Side-chain substitutions in a minibinder against a bacterial DUF4276 family protein

A tryptophan set in a loop is the most distinctive residue of the site examined here, on a bacterial DUF4276 family protein. From that loop the site extends across helices that mix charged side chains with nonpolar surface.

Target sequence: MPCIIPIVEGQGERDAVPLLLRRILHQHQLWHWSAARPIAAGNLNKLKKKLGQFVTYAQKKKDCGGILILLDLDDGCPAEEAADLAEQVRSLYLRSPVAIVFAHREYEAWFLASMEVIARNNADRFPANLKYEGDVEGRRGVKEWLTHQMPPGQKYKPAVDQAGFTNLIDIDLARQRSRSFRRLYHAVQKLVQMSDNSPIVSP

Starting minibinder, 84 residues: GEARKNALMEALAATMHAINQGFLNQIRRAAVEQDAIENDNSLGEEEKKRRIEEKGRIIEMYKEKVFMALELESALKRQIANLP

Here is the predicted structure of the unmutated complex.
Amino acid sequence: MPCIIPIVEGQGERDAVPLLLRRILHQHQLWHWSAARPIAAGNLNKLKKKLGQFVTYAQKKKDCGGILILLDLDDGCPAEEAADLAEQVRSLYLRSPVAIVFAHREYEAWFLASMEVIARNNADRFPANLKYEGDVEGRRGVKEWLTHQMPPGQKYKPAVDQAGFTNLIDIDLARQRSRSFRRLYHAVQKLVQMSDNSPIVSP
Amino acid sequence: GEARKNALMEALAATMHAINQGFLNQIRRAAVEQDAIENDNSLGEEEKKRRIEEKGRIIEMYKEKVFMALELESALKRQIANLP
Repeated sequence: MPCIIPIVEGQGERDAVPLLLRRILHQHQLWHWSAARPIAAGNLNKLKKKLGQFVTYAQKKKDCGGILILLDLDDGCPAEEAADLAEQVRSLYLRSPVAIVFAHREYEAWFLASMEVIARNNADRFPANLKYEGDVEGRRGVKEWLTHQMPPGQKYKPAVDQAGFTNLIDIDLARQRSRSFRRLYHAVQKLVQMSDNSPIVSP
Repeated sequence: GEARKNALMEALAATMHAINQGFLNQIRRAAVEQDAIENDNSLGEEEKKRRIEEKGRIIEMYKEKVFMALELESALKRQIANLP
């Protein structure tokens, strides 16, 4: 059974990303694919310093059929950063395809793209009619924005909330409203279609 | 046959329900309870820490149950896909 091995930033993404990847794979009827427990890289700088170690470790995971590097990019161009990282990955011995995706600003921007779905399924934490207006990838401070929508004394905590909100993402709305989510969606599709001879899936 | 397929589909639906409406909701509720404990001015700092850590252990237990359920879901889907 082939499996996508995610390399992600932190614990919130470790819990969330398998849920998201599972749902994307199921939307394509790829029932024989799975998503493994992610490897946490911390951040882009730590990943770059130990890139070979992270990729080698991911490739040793049982049934590795593809590696997804998924990190936040607070500043800069996601496409340019992905291309730069892809050059470094190309210098490695690869046994599986590698996709590189940056969430523009924060992973949580993808929640803004499905805010009405998340809100109505969390009526004890958000106004039931809450919707995000504007460009979801243009907002800085998404975690703080989410907290401000909640009752006093409550806050968004990635370690505990990110997985549940991720599982409520409406994939079609997120594709409609977020360029970086569309890149994730296409990267997963390409990963499952590529050969095992060291291909790089770049934005 | 059709009876076995229906039983596997029912087990799959129950597994997905446990993730979506069970384990993830338990994590969410424990997180809200941690906020309530943090904001309870009648509690001393050591008691707050103790109760928040207890809720944290519950959260980690349910995170593990989510991963185990994802493995079961994958196994059930393989069985369904392999039926004649």

All structures and outcomes here are computed rather than measured, so every effect on binding is a prediction.

The binder meets the target with two helices. The first runs past the target's Asn167, Val160 and Lys157, and the second past its Asp15, Arg37, Arg22 and Trp31. Each trial makes substitutions in the best binder so far, called the baseline, and is compared with it. The starting design is the first baseline.

1. Arg28→Ser + Ala31→His is far inferior by the score. On the first helix, Ser28 gives up a salt bridge to the target's Asp124 and only grazes its Arg125. The bulkier His31 still rests on target Val160, but its hydrogen bond goes to the backbone of target Lys155, whereas the Ala31 backbone bonds to Lys157. Crowding at position 31 may contribute, although the two effects cannot be separated.

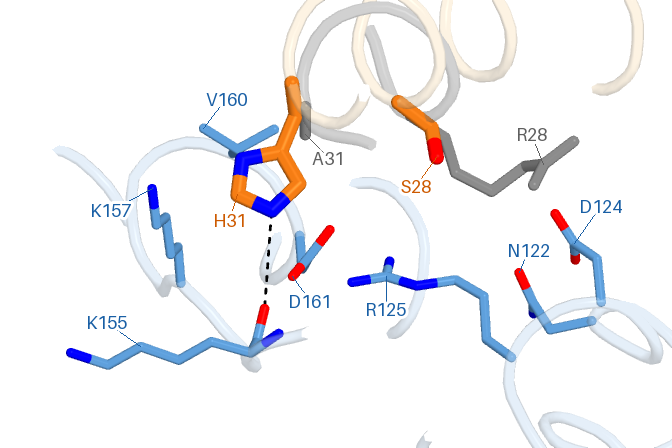
Arg28→Ser + Ala31→His, with old side chains in gray, new ones in orange and target residues, including Asp124, Lys157 and Val160, in blue. Only one of the repeated predictions is pictured each time, with dashes for its possible hydrogen bonds; a bond that most other predictions lack is treated as absent in the text.

2. Asn39→Ala has an essentially neutral predicted effect, and the baseline stands. Asn39, late in the first helix, hydrogen-bonds to the backbone of target Gly153, while alanine makes no lasting contact. The bond appears to be worth little, perhaps because water can replace it.

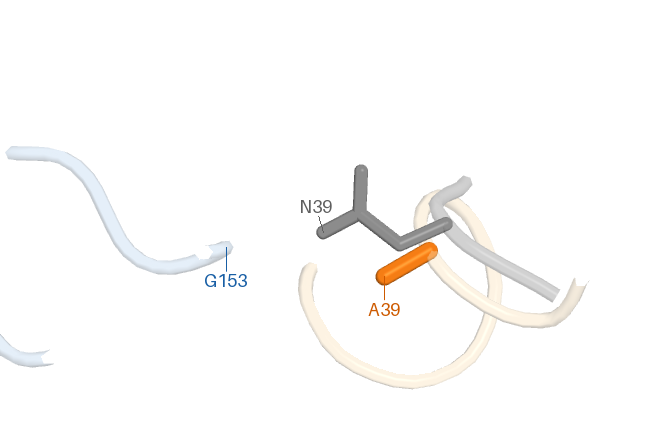
Asn39→Ala beside target Gly153.

3. For Ala31→Glu + Asn39→Tyr, the predicted effect is strongly negative. The original residues meet the target's Lys157, Val160 and Gly153, but the variant cannot be placed reliably, so there are no new contacts to compare. Position 31 may lack room for a larger side chain, though the tyrosine could also be responsible.

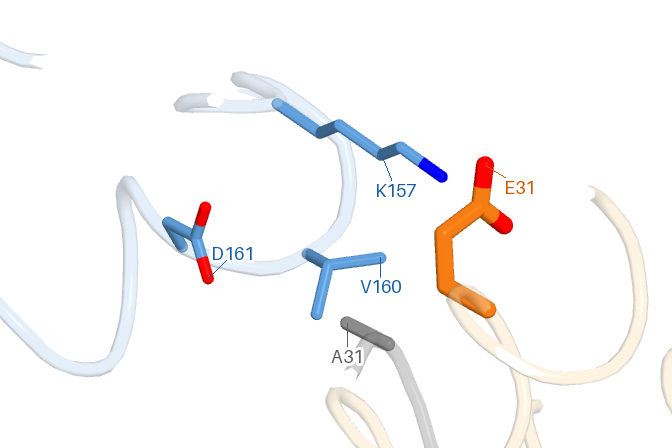
Ala31→Glu with target Lys157, Val160 and Asp161.

4. Leu24→Gln + Gln34→Ile is inferior by the score. Leu24, on the first helix, lies against the target's Leu19 and Asn167, whereas the polar glutamine only skims the nearby surface. Position 34 brushes target Lys157 either way. The binder also shifts, and the salt bridge to target Arg22 passes from its Glu73 to its Glu71. Lost nonpolar packing at position 24 is a plausible cause.

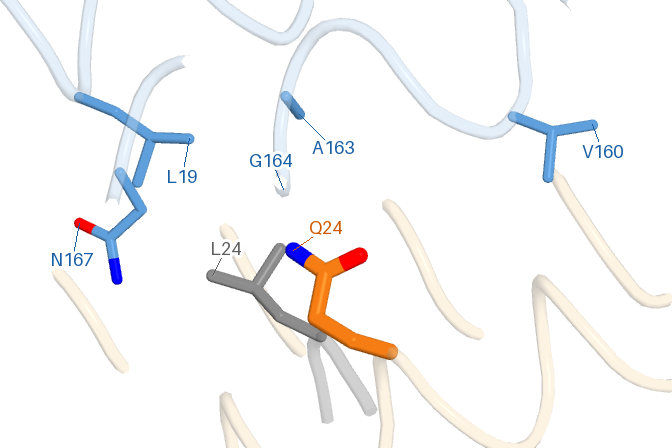
Leu24→Gln among target Leu19, Val160, Ala163, Gly164 and Asn167.

5. Asn39→Met is about level with the baseline and is not retained. Methionine stays against target Gly153 without the hydrogen bond, again suggesting that this bond is dispensable.

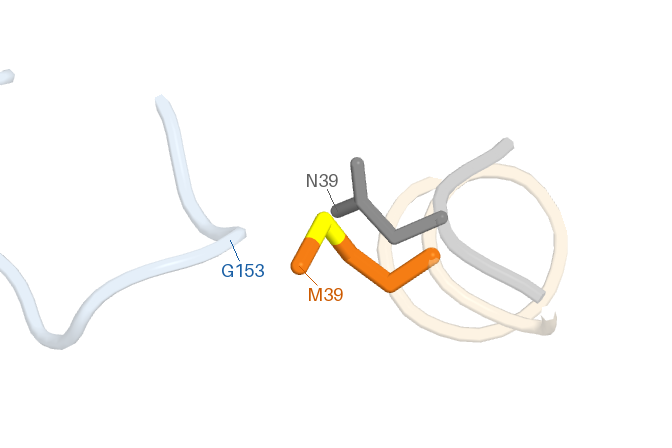
Asn39→Met next to target Gly153.

6. The predicted effect of Glu73→Asp is negative. At this second-helix position, both acids touch target Arg22 and form a salt bridge with it, so the contacts do not explain the result. The shorter reach of aspartate or its lower helix propensity may matter.

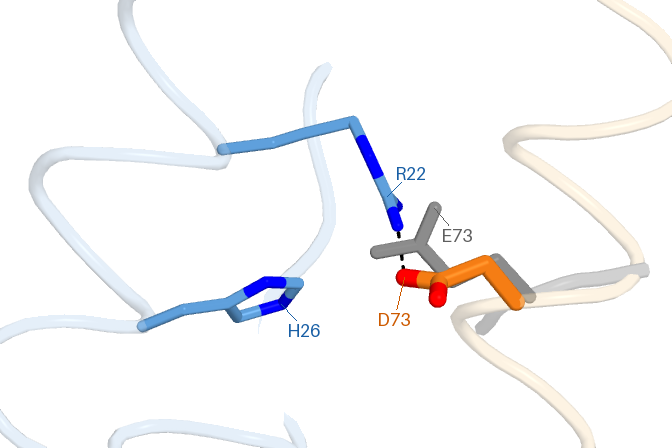
Glu73→Asp with target Arg22 and His26.

7. Leu24→Ala + Gln34→Leu proves inferior by the score. Ala24 loses the leucine's hold on target Leu19 and Asn167, while Leu34 settles against target Lys157. The binder's Phe23 now covers Leu19, but its Asn20 loses a hydrogen bond to Asn167 and its Phe67 leaves the target's Pro18 and Arg37. The new packing apparently fails to offset these losses.

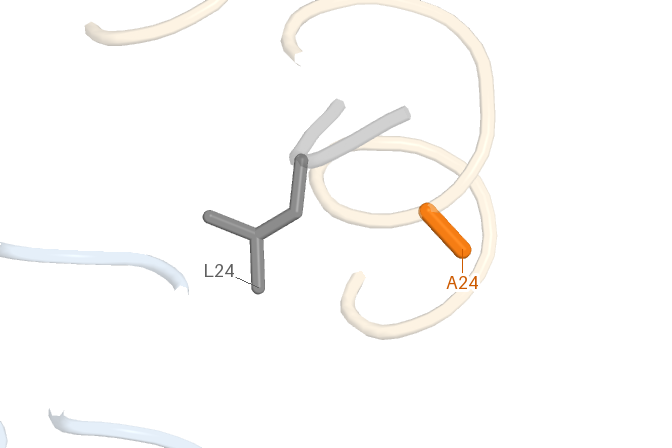
Leu24→Ala, with the earlier binder superimposed on the new pose.

8. Lys63→Leu has a strongly negative predicted effect. From the second helix, Lys63 lies along target Asp15, forms a salt bridge with it and donates a hydrogen bond to the backbone of target Ala159. Leucine can make neither polar interaction, and the variant has no dependable placement, which suggests that the lysine anchors the binder.

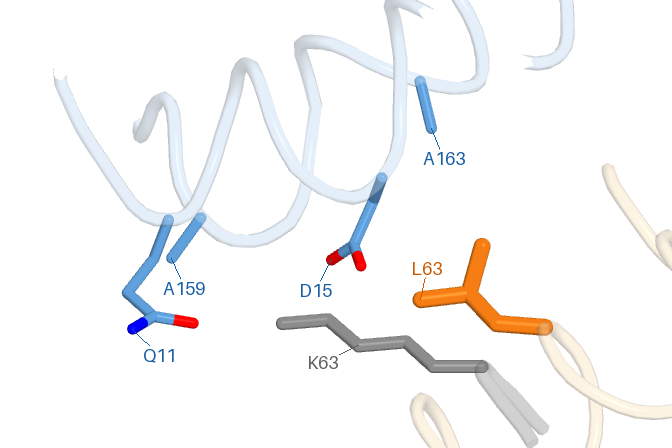
Lys63→Leu with target Gln11, Asp15, Ala159 and Ala163.

9. Val32→Ile leaves the score about unchanged and is set aside. The extra carbon turns a glancing touch between this first-helix position and target Arg125 into fuller packing, with no evident benefit.

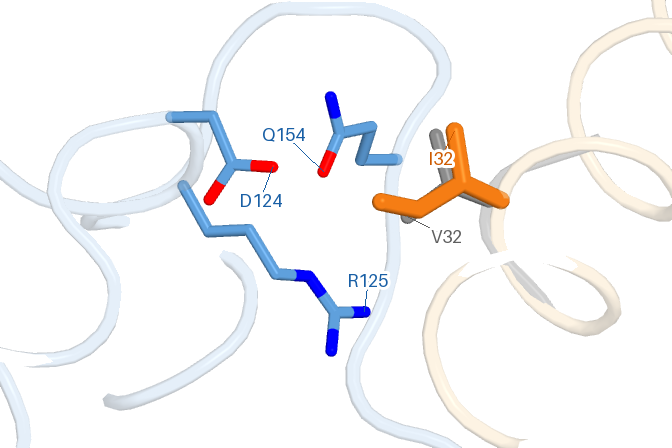
Val32→Ile near target Asp124, Arg125 and Gln154.

10. With Glu64→Tyr + Arg78→Phe, both on the second helix, the predicted effect is negative. Tyr64 scarcely reaches target Arg37, with which glutamate forms a salt bridge. Phe78 keeps the contact with target Met1 and adds His32, while the binder's Leu24 parts from target Leu19. The missing charge pair is a reasonable explanation, but neither substitution is tested alone.

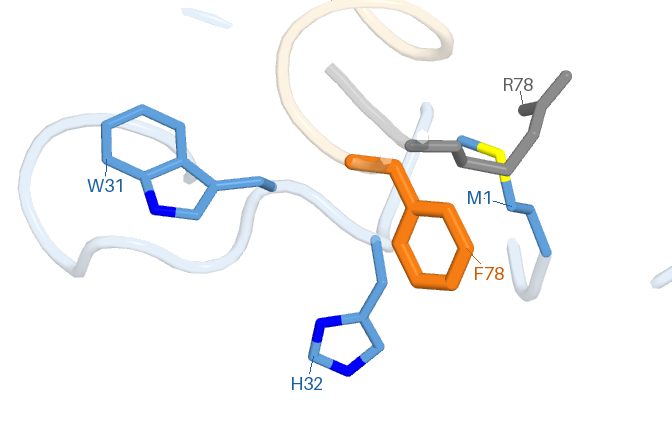
Arg78→Phe with target Met1, Trp31 and His32.

11. Lys63→Tyr is far inferior by the score. As with leucine, no reliable arrangement of the complex emerges. Tyrosine can donate a hydrogen bond but offers target Asp15 no positive charge, so the position seems to need the charge and flexible reach of lysine.

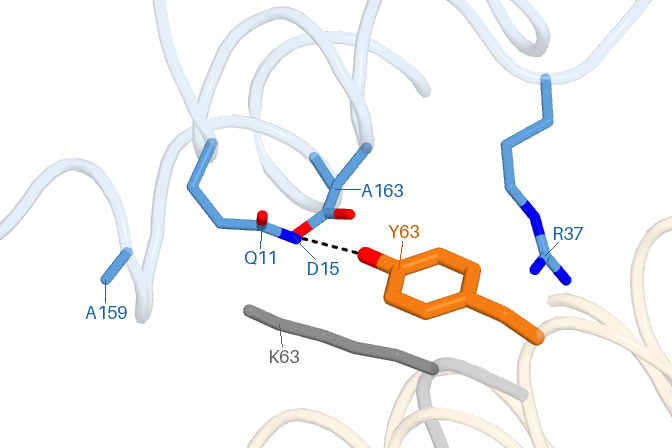
Lys63→Tyr amid target Gln11, Asp15, Arg37 and Ala159.

12. Arg28→Met is superior by the score and becomes the baseline. The salt bridge to target Asp124 gives way to packing against the target's Gly164 and Phe165, and the binder's Leu24 also reaches Gly164. A glycine leaves the face of a helix open, and a flexible, nonpolar methionine probably covers it well. The serine of trial 1 loses the same bridge without gaining this packing.

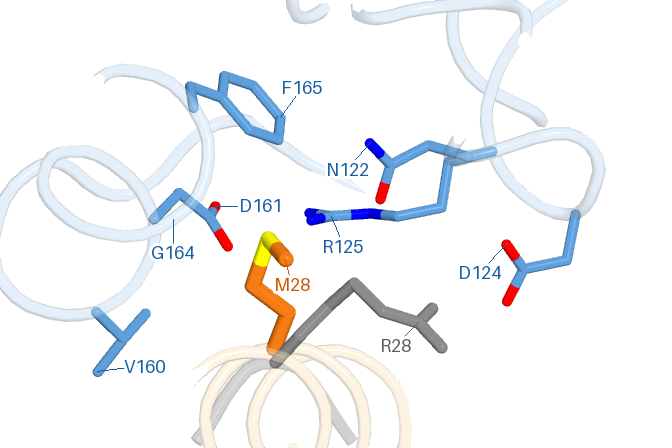
Arg28→Met with target Asp124, Arg125, Gly164 and Phe165.

13. Against the new baseline, Val32→Asn + Phe67→Asp has a negative predicted effect. Asn32 adds a hydrogen bond to target Arg125, and Asp67 replaces aromatic packing on target Arg37 with a salt bridge. However, the binder's Gln34 and Asp35 lose hydrogen bonds to the target, and its Lys63 loses packing against target Asp15. The new polar pairs may not repay these losses and the cost of shedding water.

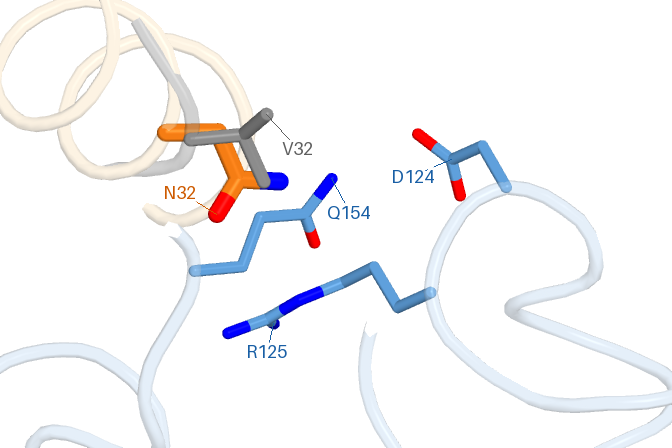
Val32→Asn beside target Asp124, Arg125 and Gln154.

14. Leu24→Val is inferior by the score. Leucine now spans the target's Leu19, Ala163, Gly164 and Asn167, whereas valine reaches only Gly164. This lone substitution supports the reading of trials 4 and 7, that the position needs length as well as nonpolar character.

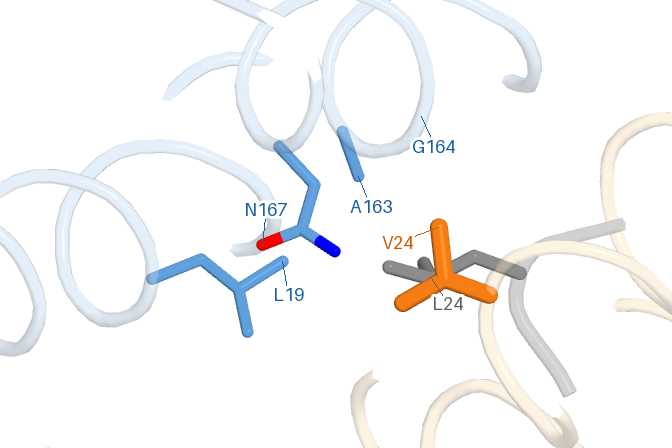
Leu24→Val with target Leu19, Ala163, Gly164 and Asn167.

15. The predicted effect of Lys77→Leu is positive, and it joins Met28 in the baseline. Late in the second helix, the lysine of the preceding baseline rests only on target Trp31, while leucine lies against both that ring and target His26. A nonpolar side chain probably suits these rings better. It also removes a positive charge that sits near target Arg22 in the starting model.

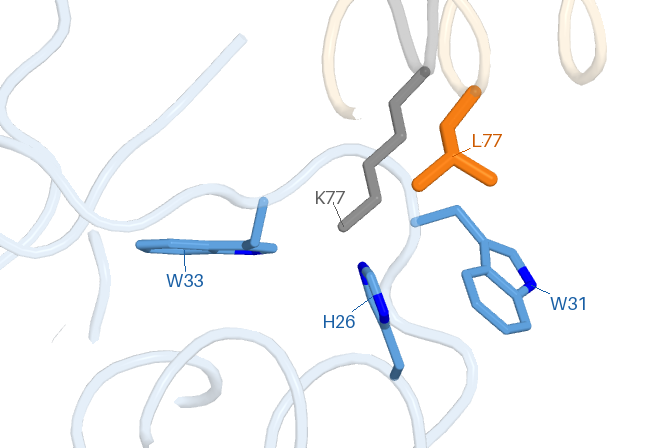
Lys77→Leu with target His26, Trp31 and Trp33.

16. Asn20→Asp is roughly neutral in predicted effect and is not carried forward. This first-helix residue keeps its hydrogen bond to target Asn167 and gains a salt bridge to target Arg22, while the binder's Phe67 loses touch with target Asp15. The added bridge may bring little because Arg22 can already pair with the binder's Glu73.

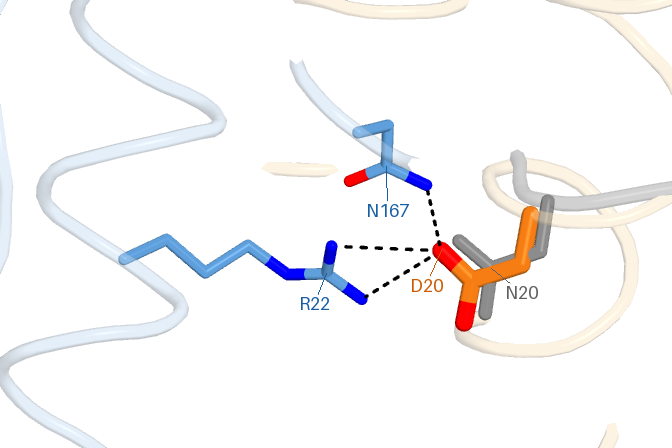
Asn20→Asp with target Arg22 and Asn167.

17. Ala31→Gly + Asn82→Asp is superior by the score, and both substitutions are kept. Gly31 gives up packing on target Val160 but retains the backbone hydrogen bond to target Lys157. Asp82, near the end of the second helix, hydrogen-bonds to target His32, where asparagine has no stable partner. The binder's Val32, Arg78 and Ala81 also gain contacts with the target's Gln154, His32 and Trp31, respectively. Either a closer fit at position 31 or the new bond could account for the gain.

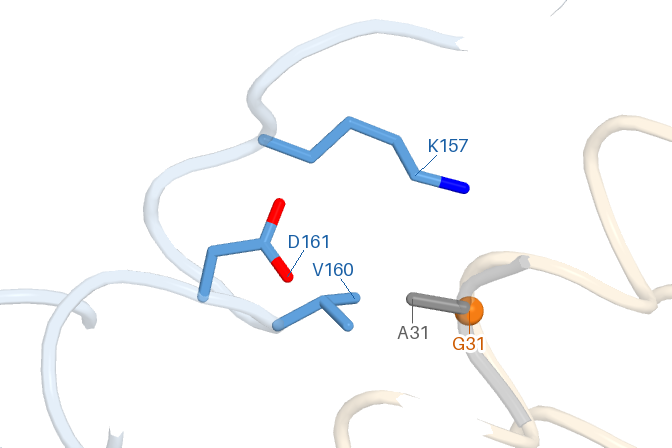
Ala31→Gly with target Lys157, Val160 and Asp161.

The best design of the series carries Arg28→Met + Ala31→Gly + Lys77→Leu + Asn82→Asp. It is far superior to the start by the score, and its interface is modelled with confidence.

Final sequence: GEARKNALMEALAATMHAINQGFLNQIMRAGVEQDAIENDNSLGEEEKKRRIEEKGRIIEMYKEKVFMALELESALLRQIADLP

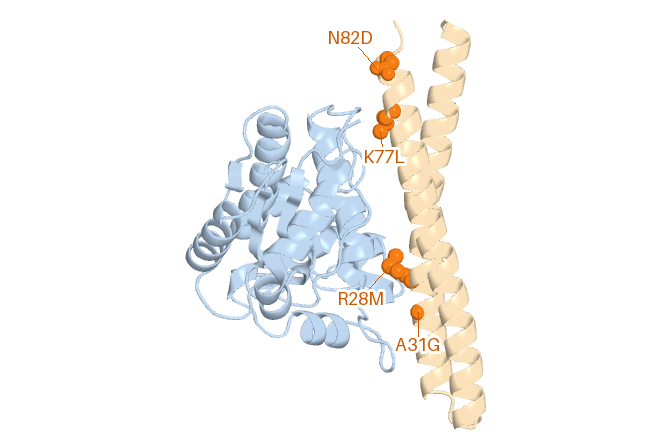
The whole final complex, with the target in pale blue, the binder in pale orange and the side chains that differ from the start as orange spheres.

On the binder's first helix, the predictions favor nonpolar side chains long enough to cover the target's Leu19, Gly164 and Phe165, namely leucine at position 24 and methionine at 28. Position 31 seems best kept small, although it is only ever changed alongside another residue. Position 39 tolerates alanine or methionine, and isoleucine at 32 or aspartate at 20 makes little difference.

On the second helix, the predictions favor lysine at 63 above all, linking the target's Asp15 and Ala159. They also favor glutamate at 73 opposite target Arg22, and leucine at 77 against target His26 and Trp31. Paired substitutions give weaker support to glutamate at 64 and phenylalanine at 67 beside target Arg37, and to aspartate at 82 beside target His32. The changes they argue against are an uncharged residue at 63, a shorter or polar one at 24, a shorter acid at 73 and, less certainly, added bulk at 31.